Researcher: The target is the N-terminal domain of a PadR transcription regulator from Enterococcaceae, and the binder is a nanobody.

Target sequence: MKSNQLPLTETVFYLLIAFSEPIYGYLAIKKIEELSQREVRIAAGTMYGAIENFLKLDMLQQLSSNNERRKIYQTTKYGKQILEAEVLRMQHCINIFDSNNRGEKNEETI

Starting nanobody sequence: EVQLVESGGGVVQPGGSLRLSCVASRIFDDDTQMAWYRQTPGNQRDWLATIMDGDLTFYADSVKGRFTVSRDNAKNTVYLQMNSLRPEDTALYYCRDSSTVYWGQGTLVTVSS

Modelled complex:
């Protein structure tokens, strides 16, 4: 089941990180801009479309507040497991790249 | 850019209490969201509590009912009141402005029996 969600798109990856703690949906866009050094800018419609899908997939939960009309979201335990699996997948990709390059460097090691 | 200074850590016996403080180098406003995390060696930082809009708070299940987060906007300070401390609460504690990527040095809490 975890492999069916991978690989994550860049947008999905950053959204799951942004919602690792409770946060208003509209502030998640600003947090992602900081985290990505302003390389990732998500339109509100794109973000709310992704949130709807995360809720369906049980990767995100909506938190209740008293009289608040603005929605607060947090990544679920399942959503965190998916995020962690993606990190492992990317680390494997890095390791493969390094292994190909390190073979040449190892032959030249002083 | 934004500096965060945690303090109030120390050594305490199980069942004891500590109050942590975090002073930020920026002025708190209505959109400021502050959080507490903790980290044990070899592990990632764990989210503990978040405070929004003054009195709106959220807690991780592991600390709910024992820890209370609060803030003083006049002092740009957030607090974590920790009661009924357990040995598994031993960690380095960090505060964070949820809108930034910066971490402070943290403050060490040791709960020893």
């Amino acid at each position: 089941m975890k492999s069916n969600q991978l690989p994550l798109t860049e947008t999905v990856f950053y959204l799951l990180i942004a919602f690792s703690e409770p946060i208003y949906g509209y502030l998640a866009i600003k947090k992602i801009e900081e985290l990505s050094q302003r390389e990732v800018r998500i339109a509100a419609g794109t973000m709310y479309g992704a949130i709807e899908n995360f809720l369906k997939l049980d990767m995100l939960q909506q938190l209740s507040s008293n009289n608040e009309r603005r929605k607060i979201y947090q990544t679920t335990k399942y959503g965190k497991q998916i995020l962690e699996a993606e990190v492992l997948r990317m680390q494997h990709c890095i390791n493969i790249f390094d292994s190909n390059n390190r073979g040449e460097k190892n032959e030249e090691t002083i | 850019e934004v500096q965060l200074v945690e303090s109030g850590g120390g050594v305490v016996q199980p069942g004891g209490s500590l109050r942590l403080s975090c002073v930020a180098s920026r002025i708190f406003d209505d959109d400021t969201q502050m959080a507490w995390y903790r980290q044990t060696p070899g592990n990632q930082r764990d989210w503990l509590a978040t405070i929004m809009d003054g009195d709106l708070t959220f807690y991780a299940d592991s600390v709910k009912g024992r820890f209370t987060v609060s803030r003083d906007n006049a002092k740009n300070t957030v607090y974590l009141q920790m009661n009924s401390l357990r040995p598994e609460d031993t960690a380095l504690y960090y505060c964070r402005d949820s809108s930034t990527v910066y971490w402070g040095q943290g403050t060490l809490v040791t709960v020893s029996s």

Where is the site?

Modeller: It spans the target's loop from Ser20 to Tyr24, a helical stretch from Tyr26 to Leu35, and a strand-and-loop region that includes Leu63, Arg70 and Ile72. Numbering is sequential along each chain, with no antibody scheme. However plausible they look, all the structures and binding effects here are computed, not measured. Each mutant is compared with the reference, the best design so far.

Researcher: Explain what changing the nanobody's phenylalanine 58 to tyrosine does to binding.

Modeller: It leaves predicted binding about unchanged. Both rings at this CDR2 position pack against the target's Pro22, Leu63 and Ile72. The added hydroxyl hydrogen-bonds to the backbone of target Ser64, with no evident benefit, so the starting design remains the reference.

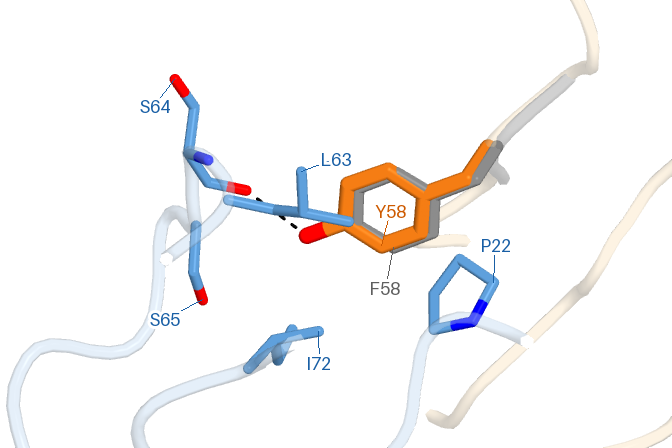
Phenylalanine 58 to tyrosine near target Pro22, Leu63, Ser64 and Ile72, with the old side chain gray, the new one orange and target residues blue. In every panel, a dashed line is a polar contact in that particular model; the discussion ignores those that don't recur across predictions.

Researcher: Is leucine 56 to threonine tolerated without loss of affinity?

Modeller: Yes, with predicted affinity about the same. Leu56, in CDR2, only grazes the target's Tyr24 and Ile72, and threonine still brushes Ile72. There is probably little to lose here. The reference stays.

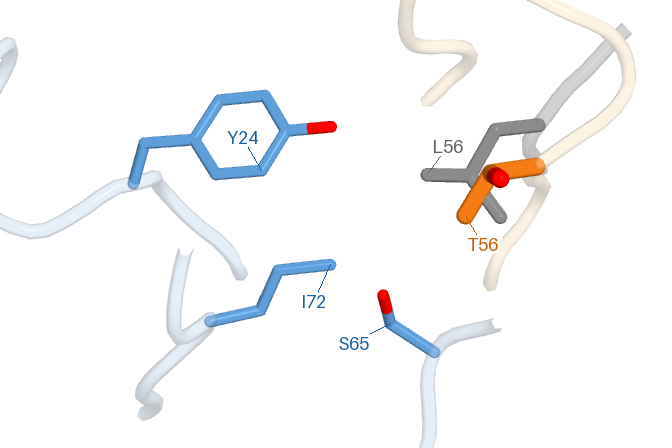
Leucine 56 to threonine, with target Tyr24, Ser65 and Ile72.

Researcher: What is the expected effect of methionine 52 to arginine?

Modeller: It is expected to diminish binding, so Met52 stays. This CDR2 methionine lies against the target's Pro22, Ile23, Tyr24 and Ile72. Arginine packs only on Tyr24 and hydrogen-bonds to it, while bringing positive charge close to target Arg70. Lost hydrophobic packing and repulsion probably both contribute.

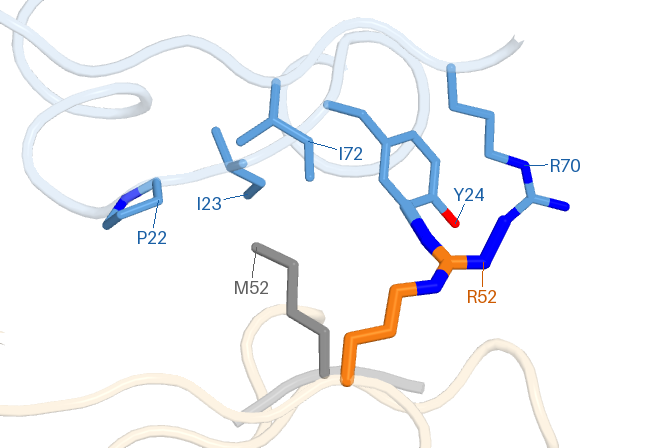
Methionine 52 to arginine, with target Pro22, Ile23, Tyr24, Arg70 and Ile72.

Researcher: Determine whether binding rises after glutamine 33 to phenylalanine together with arginine 96 to leucine.

Modeller: No, predicted binding falls sharply, and neither is kept. In the reference, Gln33 of CDR1 rests on target Leu27, and Arg96 of CDR3 skims target Leu35. The mutant cannot be placed reliably on the target, so contacts cannot explain the loss or separate the substitutions.

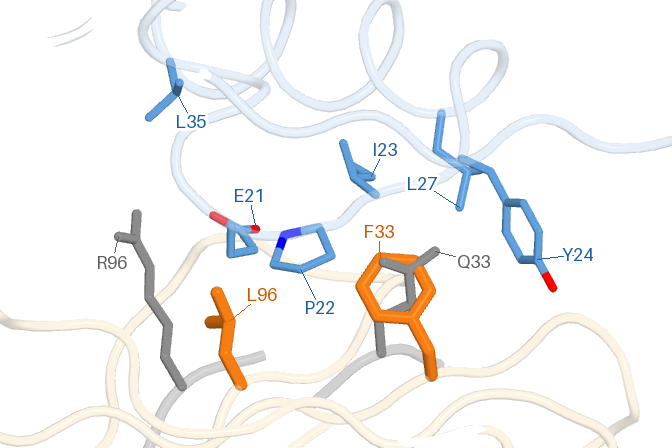
Glutamine 33 to phenylalanine and arginine 96 to leucine, with target Glu21 to Tyr24, Leu27 and Leu35.

Researcher: Explain what alanine 35 to tyrosine plus aspartate 53 to phenylalanine does.

Modeller: The pair greatly impairs predicted binding and is dropped. In CDR1, tyrosine packs against target Glu21, which Ala35 hardly reaches. In CDR2, Asp53 packs on and hydrogen-bonds to target Tyr24 and forms a salt bridge with target Arg70, whereas phenylalanine only grazes them. Either the lost polar contacts or the added bulk could be responsible.

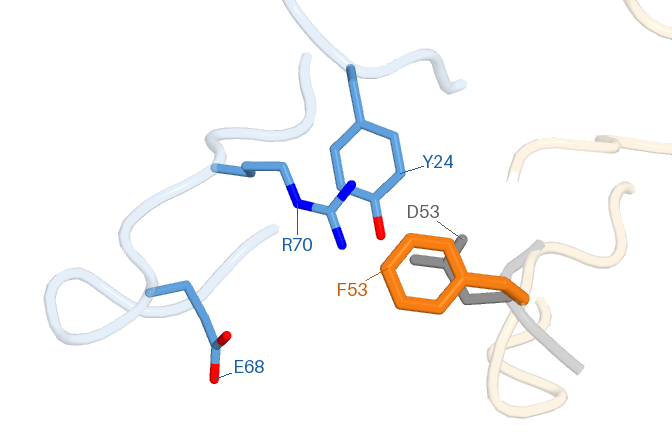
Aspartate 53 to phenylalanine, with target Tyr24, Glu68 and Arg70.

Researcher: Is serine 98 to alanine tolerated?

Modeller: Yes, modelled affinity hardly moves, and the reference stays. Ser98, in CDR3, hydrogen-bonds to target Glu21, while alanine makes only faint contact with the target's Glu21, Ile23 and Lys31. That hydrogen bond appears dispensable.

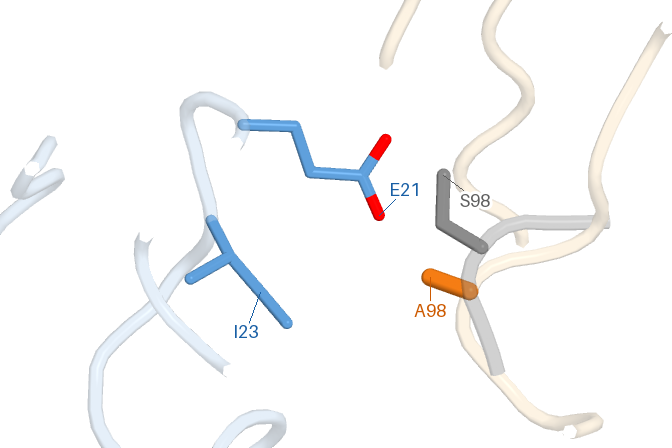
Serine 98 to alanine, with target Glu21 and Ile23.

Researcher: Briefly, what should I expect from phenylalanine 58 to tyrosine combined with arginine 96 to tyrosine?

Modeller: They are expected to enhance binding, and this mutant becomes the reference. Tyr58 keeps the same packing as phenylalanine. Where Arg96 just reaches target Leu35, Tyr96 packs against the target's Glu21 and Lys31, and the nanobody's Val101 also gains contact with Lys31. Since Tyr58 alone changes little, position 96 is the likelier source. A ring can lie along the hydrocarbon parts of those charged side chains without bringing positive charge toward the lysine.

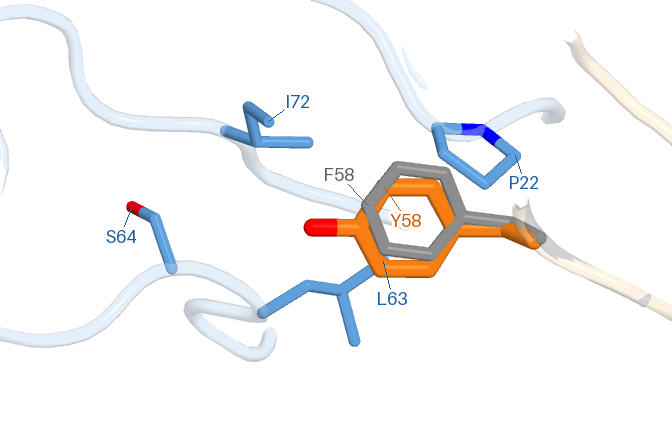
Phenylalanine 58 to tyrosine, with target Pro22, Leu63, Ser64 and Ile72.

Researcher: Determine whether binding rises after serine 99 to proline.

Modeller: Yes, it rises in the prediction, and Pro99 joins the reference. Serine at this CDR3 position brushes the target's Leu27 and Lys30, while proline packs against Lys30. The nanobody's Gln33 also trades a hydrogen bond to target Glu21 for one to the backbone of target Tyr24, and packs on Leu27. Proline may both stiffen the loop and offer a compact nonpolar surface to the helix.

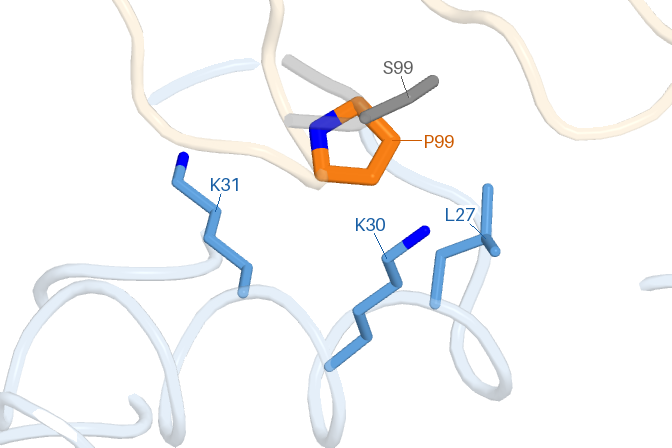
Serine 99 to proline, with target Leu27, Lys30 and Lys31.

Researcher: Explain what glutamine 33 to asparagine does.

Modeller: It enhances predicted binding, giving a new reference. Both amides hydrogen-bond to the target backbone at Pro22 and Tyr24 and pack against Ile23 and Leu27, so their own contacts don't explain the gain. Elsewhere, the backbone of nanobody Asp30 gains a hydrogen bond to target Arg70, and framework Tyr37 packs on target Glu21 and replaces nanobody Thr50 as its hydrogen-bond partner. The shorter side chain may let the surfaces settle together better.

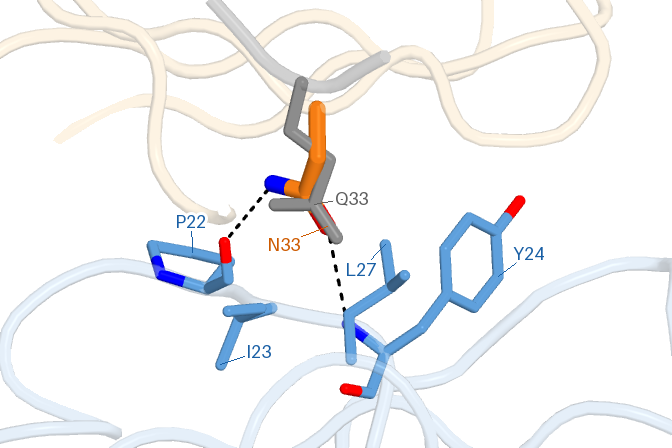
Glutamine 33 to asparagine, with target Pro22, Ile23, Tyr24 and Leu27.

Researcher: Are leucine 56 to glycine and serine 98 to tyrosine tolerated together?

Modeller: No, much of the predicted affinity is lost, and both are discarded. Glycine gives up the light contacts of Leu56. Tyr98 packs on the target's Glu21 and Ile23, exchanging serine's hydrogen bond to Glu21 for one to the Pro22 backbone. Meanwhile the nanobody's Asp30, Asp31 and Asn33 lose hydrogen bonds to the target's Arg70, Tyr26 and Pro22, respectively. The large ring may displace CDR1, though a more flexible CDR2 could also matter.

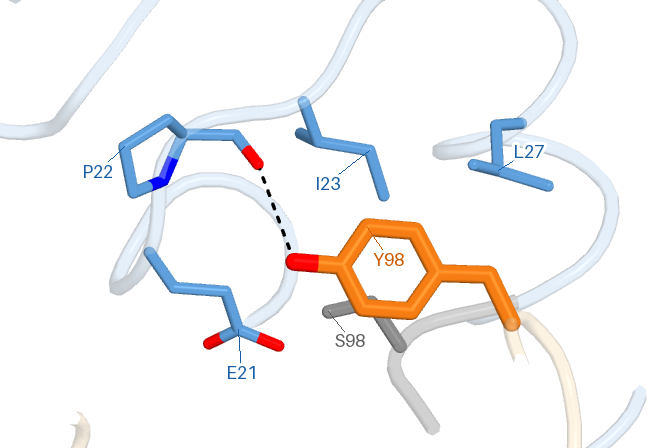
Serine 98 to tyrosine, with target Glu21, Pro22, Ile23 and Leu27.

Researcher: What is the expected effect of threonine 100 to leucine?

Modeller: It is expected to have little effect, so the reference stays. Thr100, in CDR3, skims the target's Lys30 and Glu34. Leucine packs on Lys30, and nanobody Ser98 gains contacts with the target's Glu21 and Lys31. However, nanobody Asn33 loses its hydrogen bonds to the target backbone and its packing on Leu27, so gains and losses may cancel.

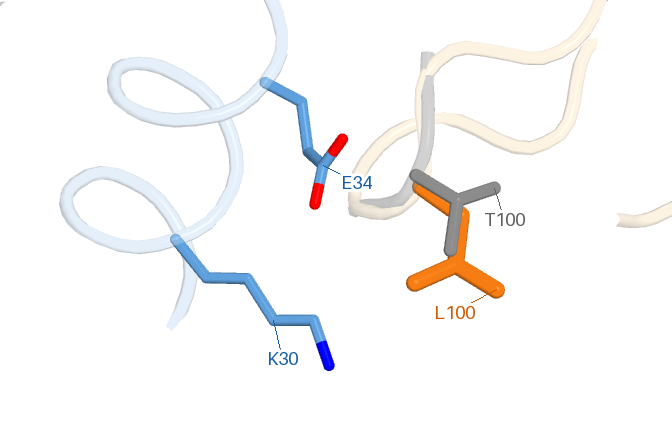
Threonine 100 to leucine, with target Lys30 and Glu34.

Researcher: Determine whether binding rises after serine 98 to arginine.

Modeller: No, predicted binding drops steeply, and Ser98 stays. Serine hydrogen-bonds to target Glu21 and sits against target Ile23. Arginine might seem a natural partner for the glutamate, but the mutant has no trustworthy bound structure. Given the alanine and tyrosine mutants, I infer that space here is tight.

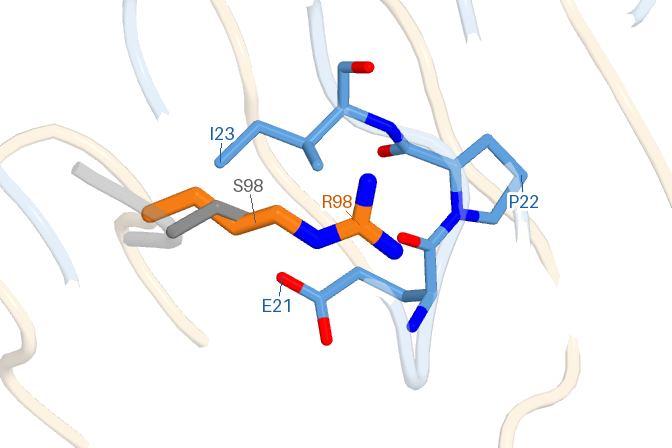
Serine 98 to arginine, laid onto the reference's pose, with target Glu21, Pro22 and Ile23.

Researcher: Explain what proline 99 to serine plus valine 101 to lysine does.

Modeller: It severely impairs predicted binding, and neither is retained. In the reference, Pro99 rests on target Leu27, and Val101, also in CDR3, packs against the target's Lys31, Glu34 and Leu35. The mutant's placement is too uncertain to read contacts from. Serine undoes an earlier gain, and lysine may suit a spot between Leu35 and Lys31 poorly, but their shares are unknown.

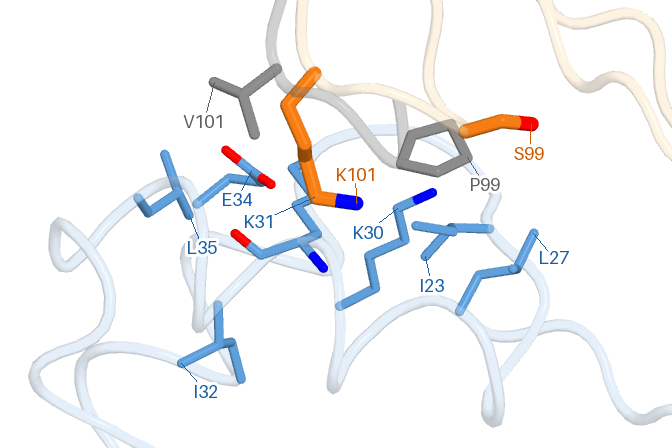
Proline 99 to serine and valine 101 to lysine, laid onto the reference's pose, with target Leu27, Lys31, Glu34 and Leu35.

Researcher: Is aspartate 53 to serine tolerated?

Modeller: Yes, with computed affinity essentially unchanged, and the reference stays. Serine gives up the salt bridge and packing but hydrogen-bonds to the target's Tyr24 and Arg70. Nanobody Tyr96 also loses a hydrogen bond to target Lys31. A small polar side chain seems sufficient at 53, even without charge.

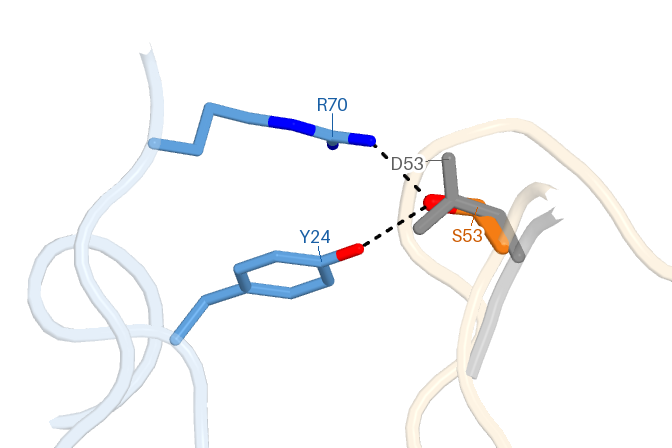
Aspartate 53 to serine, with target Tyr24 and Arg70.

Researcher: What should I expect from aspartate 30 to asparagine with tyrosine 96 to phenylalanine?

Modeller: Expect about the same binding, with no change of reference. Position 30, in CDR1, bonds to target Arg70 through its backbone, which asparagine preserves. Phe96 loses the hydrogen bond to target Lys31 but still packs on it and on Glu21, suggesting that the ring matters more than the hydroxyl.

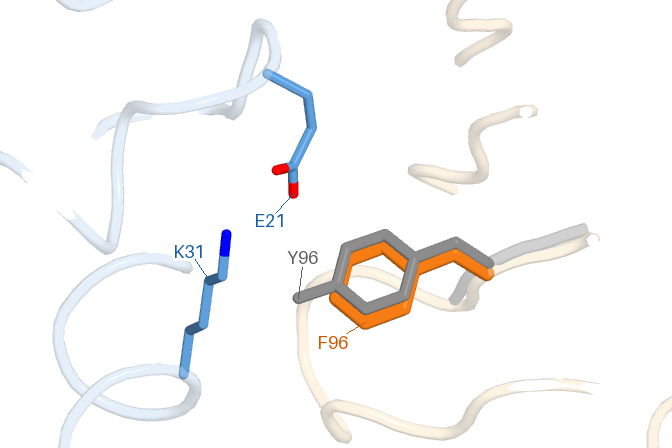
Tyrosine 96 to phenylalanine, with target Glu21 and Lys31.

Researcher: Determine whether binding rises after aspartate 30 to tyrosine.

Modeller: No, it stays flat in the prediction, so Asp30 remains. Tyrosine keeps the backbone bond to target Arg70 and adds packing and a side-chain hydrogen bond there. Possibly offsetting this, nanobody Asp53 loses its hydrogen bond to target Tyr24, and Tyr96 its packing on target Lys31.

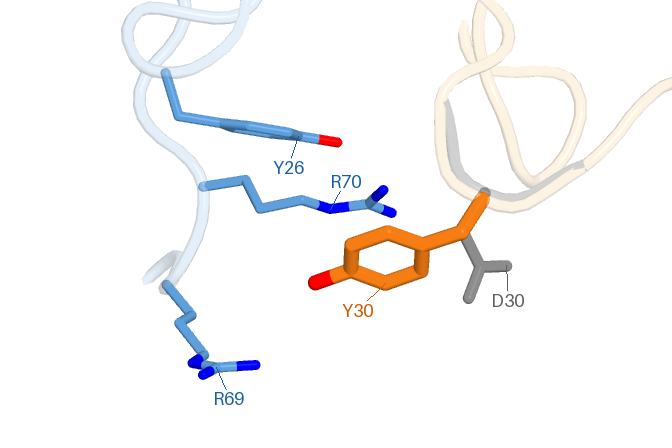
Aspartate 30 to tyrosine, with target Tyr26, Arg69 and Arg70.

Researcher: Explain what tyrosine 58 to phenylalanine does.

Modeller: It leaves predicted binding much the same, and the reference keeps Tyr58. The hydrogen bond to the backbone of target Ser64 goes, while packing on Pro22, Leu63 and Ile72 persists. This supports crediting position 96 for the earlier paired gain.

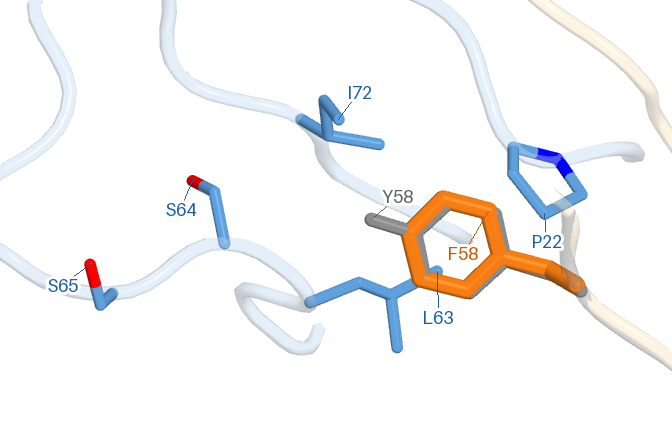
Tyrosine 58 to phenylalanine, with target Pro22, Leu63, Ser64, Ser65 and Ile72.

Researcher: Is proline 99 to tryptophan tolerated?

Modeller: No, predicted affinity falls a long way, and Pro99 stays. Tryptophan retains packing on target Leu27 and adds packing and a backbone hydrogen bond with target Lys30. But CDR1 rearranges: Asp31 leaves target Leu27 and forms a salt bridge with target Arg70, while Asp30 and Asn33 lose hydrogen bonds to the target's Arg70 and Pro22. The bulky ring probably disturbs the neighbouring loop's fit.

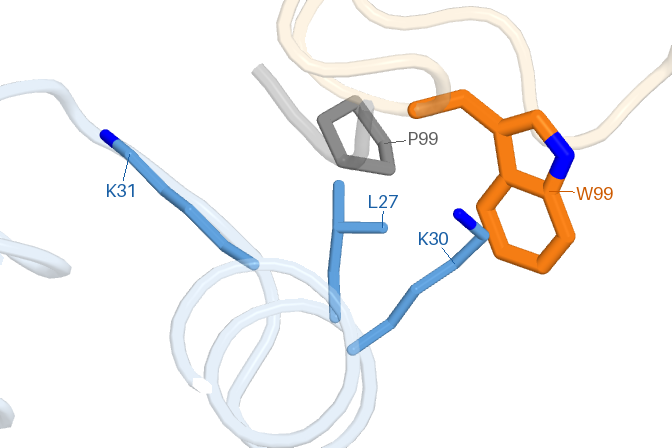
Proline 99 to tryptophan, with target Leu27, Lys30 and Lys31.

Researcher: Which design is best overall?

Modeller: The reference carrying glutamine 33 to asparagine, phenylalanine 58 to tyrosine, arginine 96 to tyrosine and serine 99 to proline. It is predicted to bind far better than the start, with a confidently modelled interface.

Final sequence: EVQLVESGGGVVQPGGSLRLSCVASRIFDDDTNMAWYRQTPGNQRDWLATIMDGDLTYYADSVKGRFTVSRDNAKNTVYLQMNSLRPEDTALYYCYDSPTVYWGQGTLVTVSS

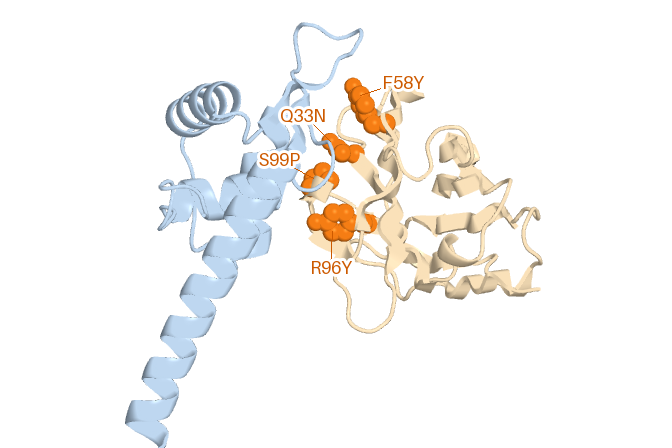
The whole final complex, with the target pale blue, the nanobody pale orange and side chains that differ from the start as orange spheres.

Researcher: What does this target want from a binder?

Modeller: The predictions favor covering the target's Pro22 and Ile72 with nonpolar side chains: methionine at nanobody position 52 and either phenylalanine or tyrosine at 58. Framework Trp47 and Tyr37 flank target Glu21. Against the target's loop backbone, they favor the short amide of Asn33, and beside Tyr24 and Arg70, a small polar residue at 53. Along the helix, they favor an aromatic ring at 96, serine or alanine at 98, proline at 99 and the retained valine at 101.

Positions 30, 56 and 100 accept some variation, and extra hydrogen bonds alone bring little predicted benefit. The predictions argue against positive charge at 52 and bulky residues at 98 or 99. They also suggest caution with phenylalanine at 33 or 53 and lysine at 101, although those appear only in paired substitutions.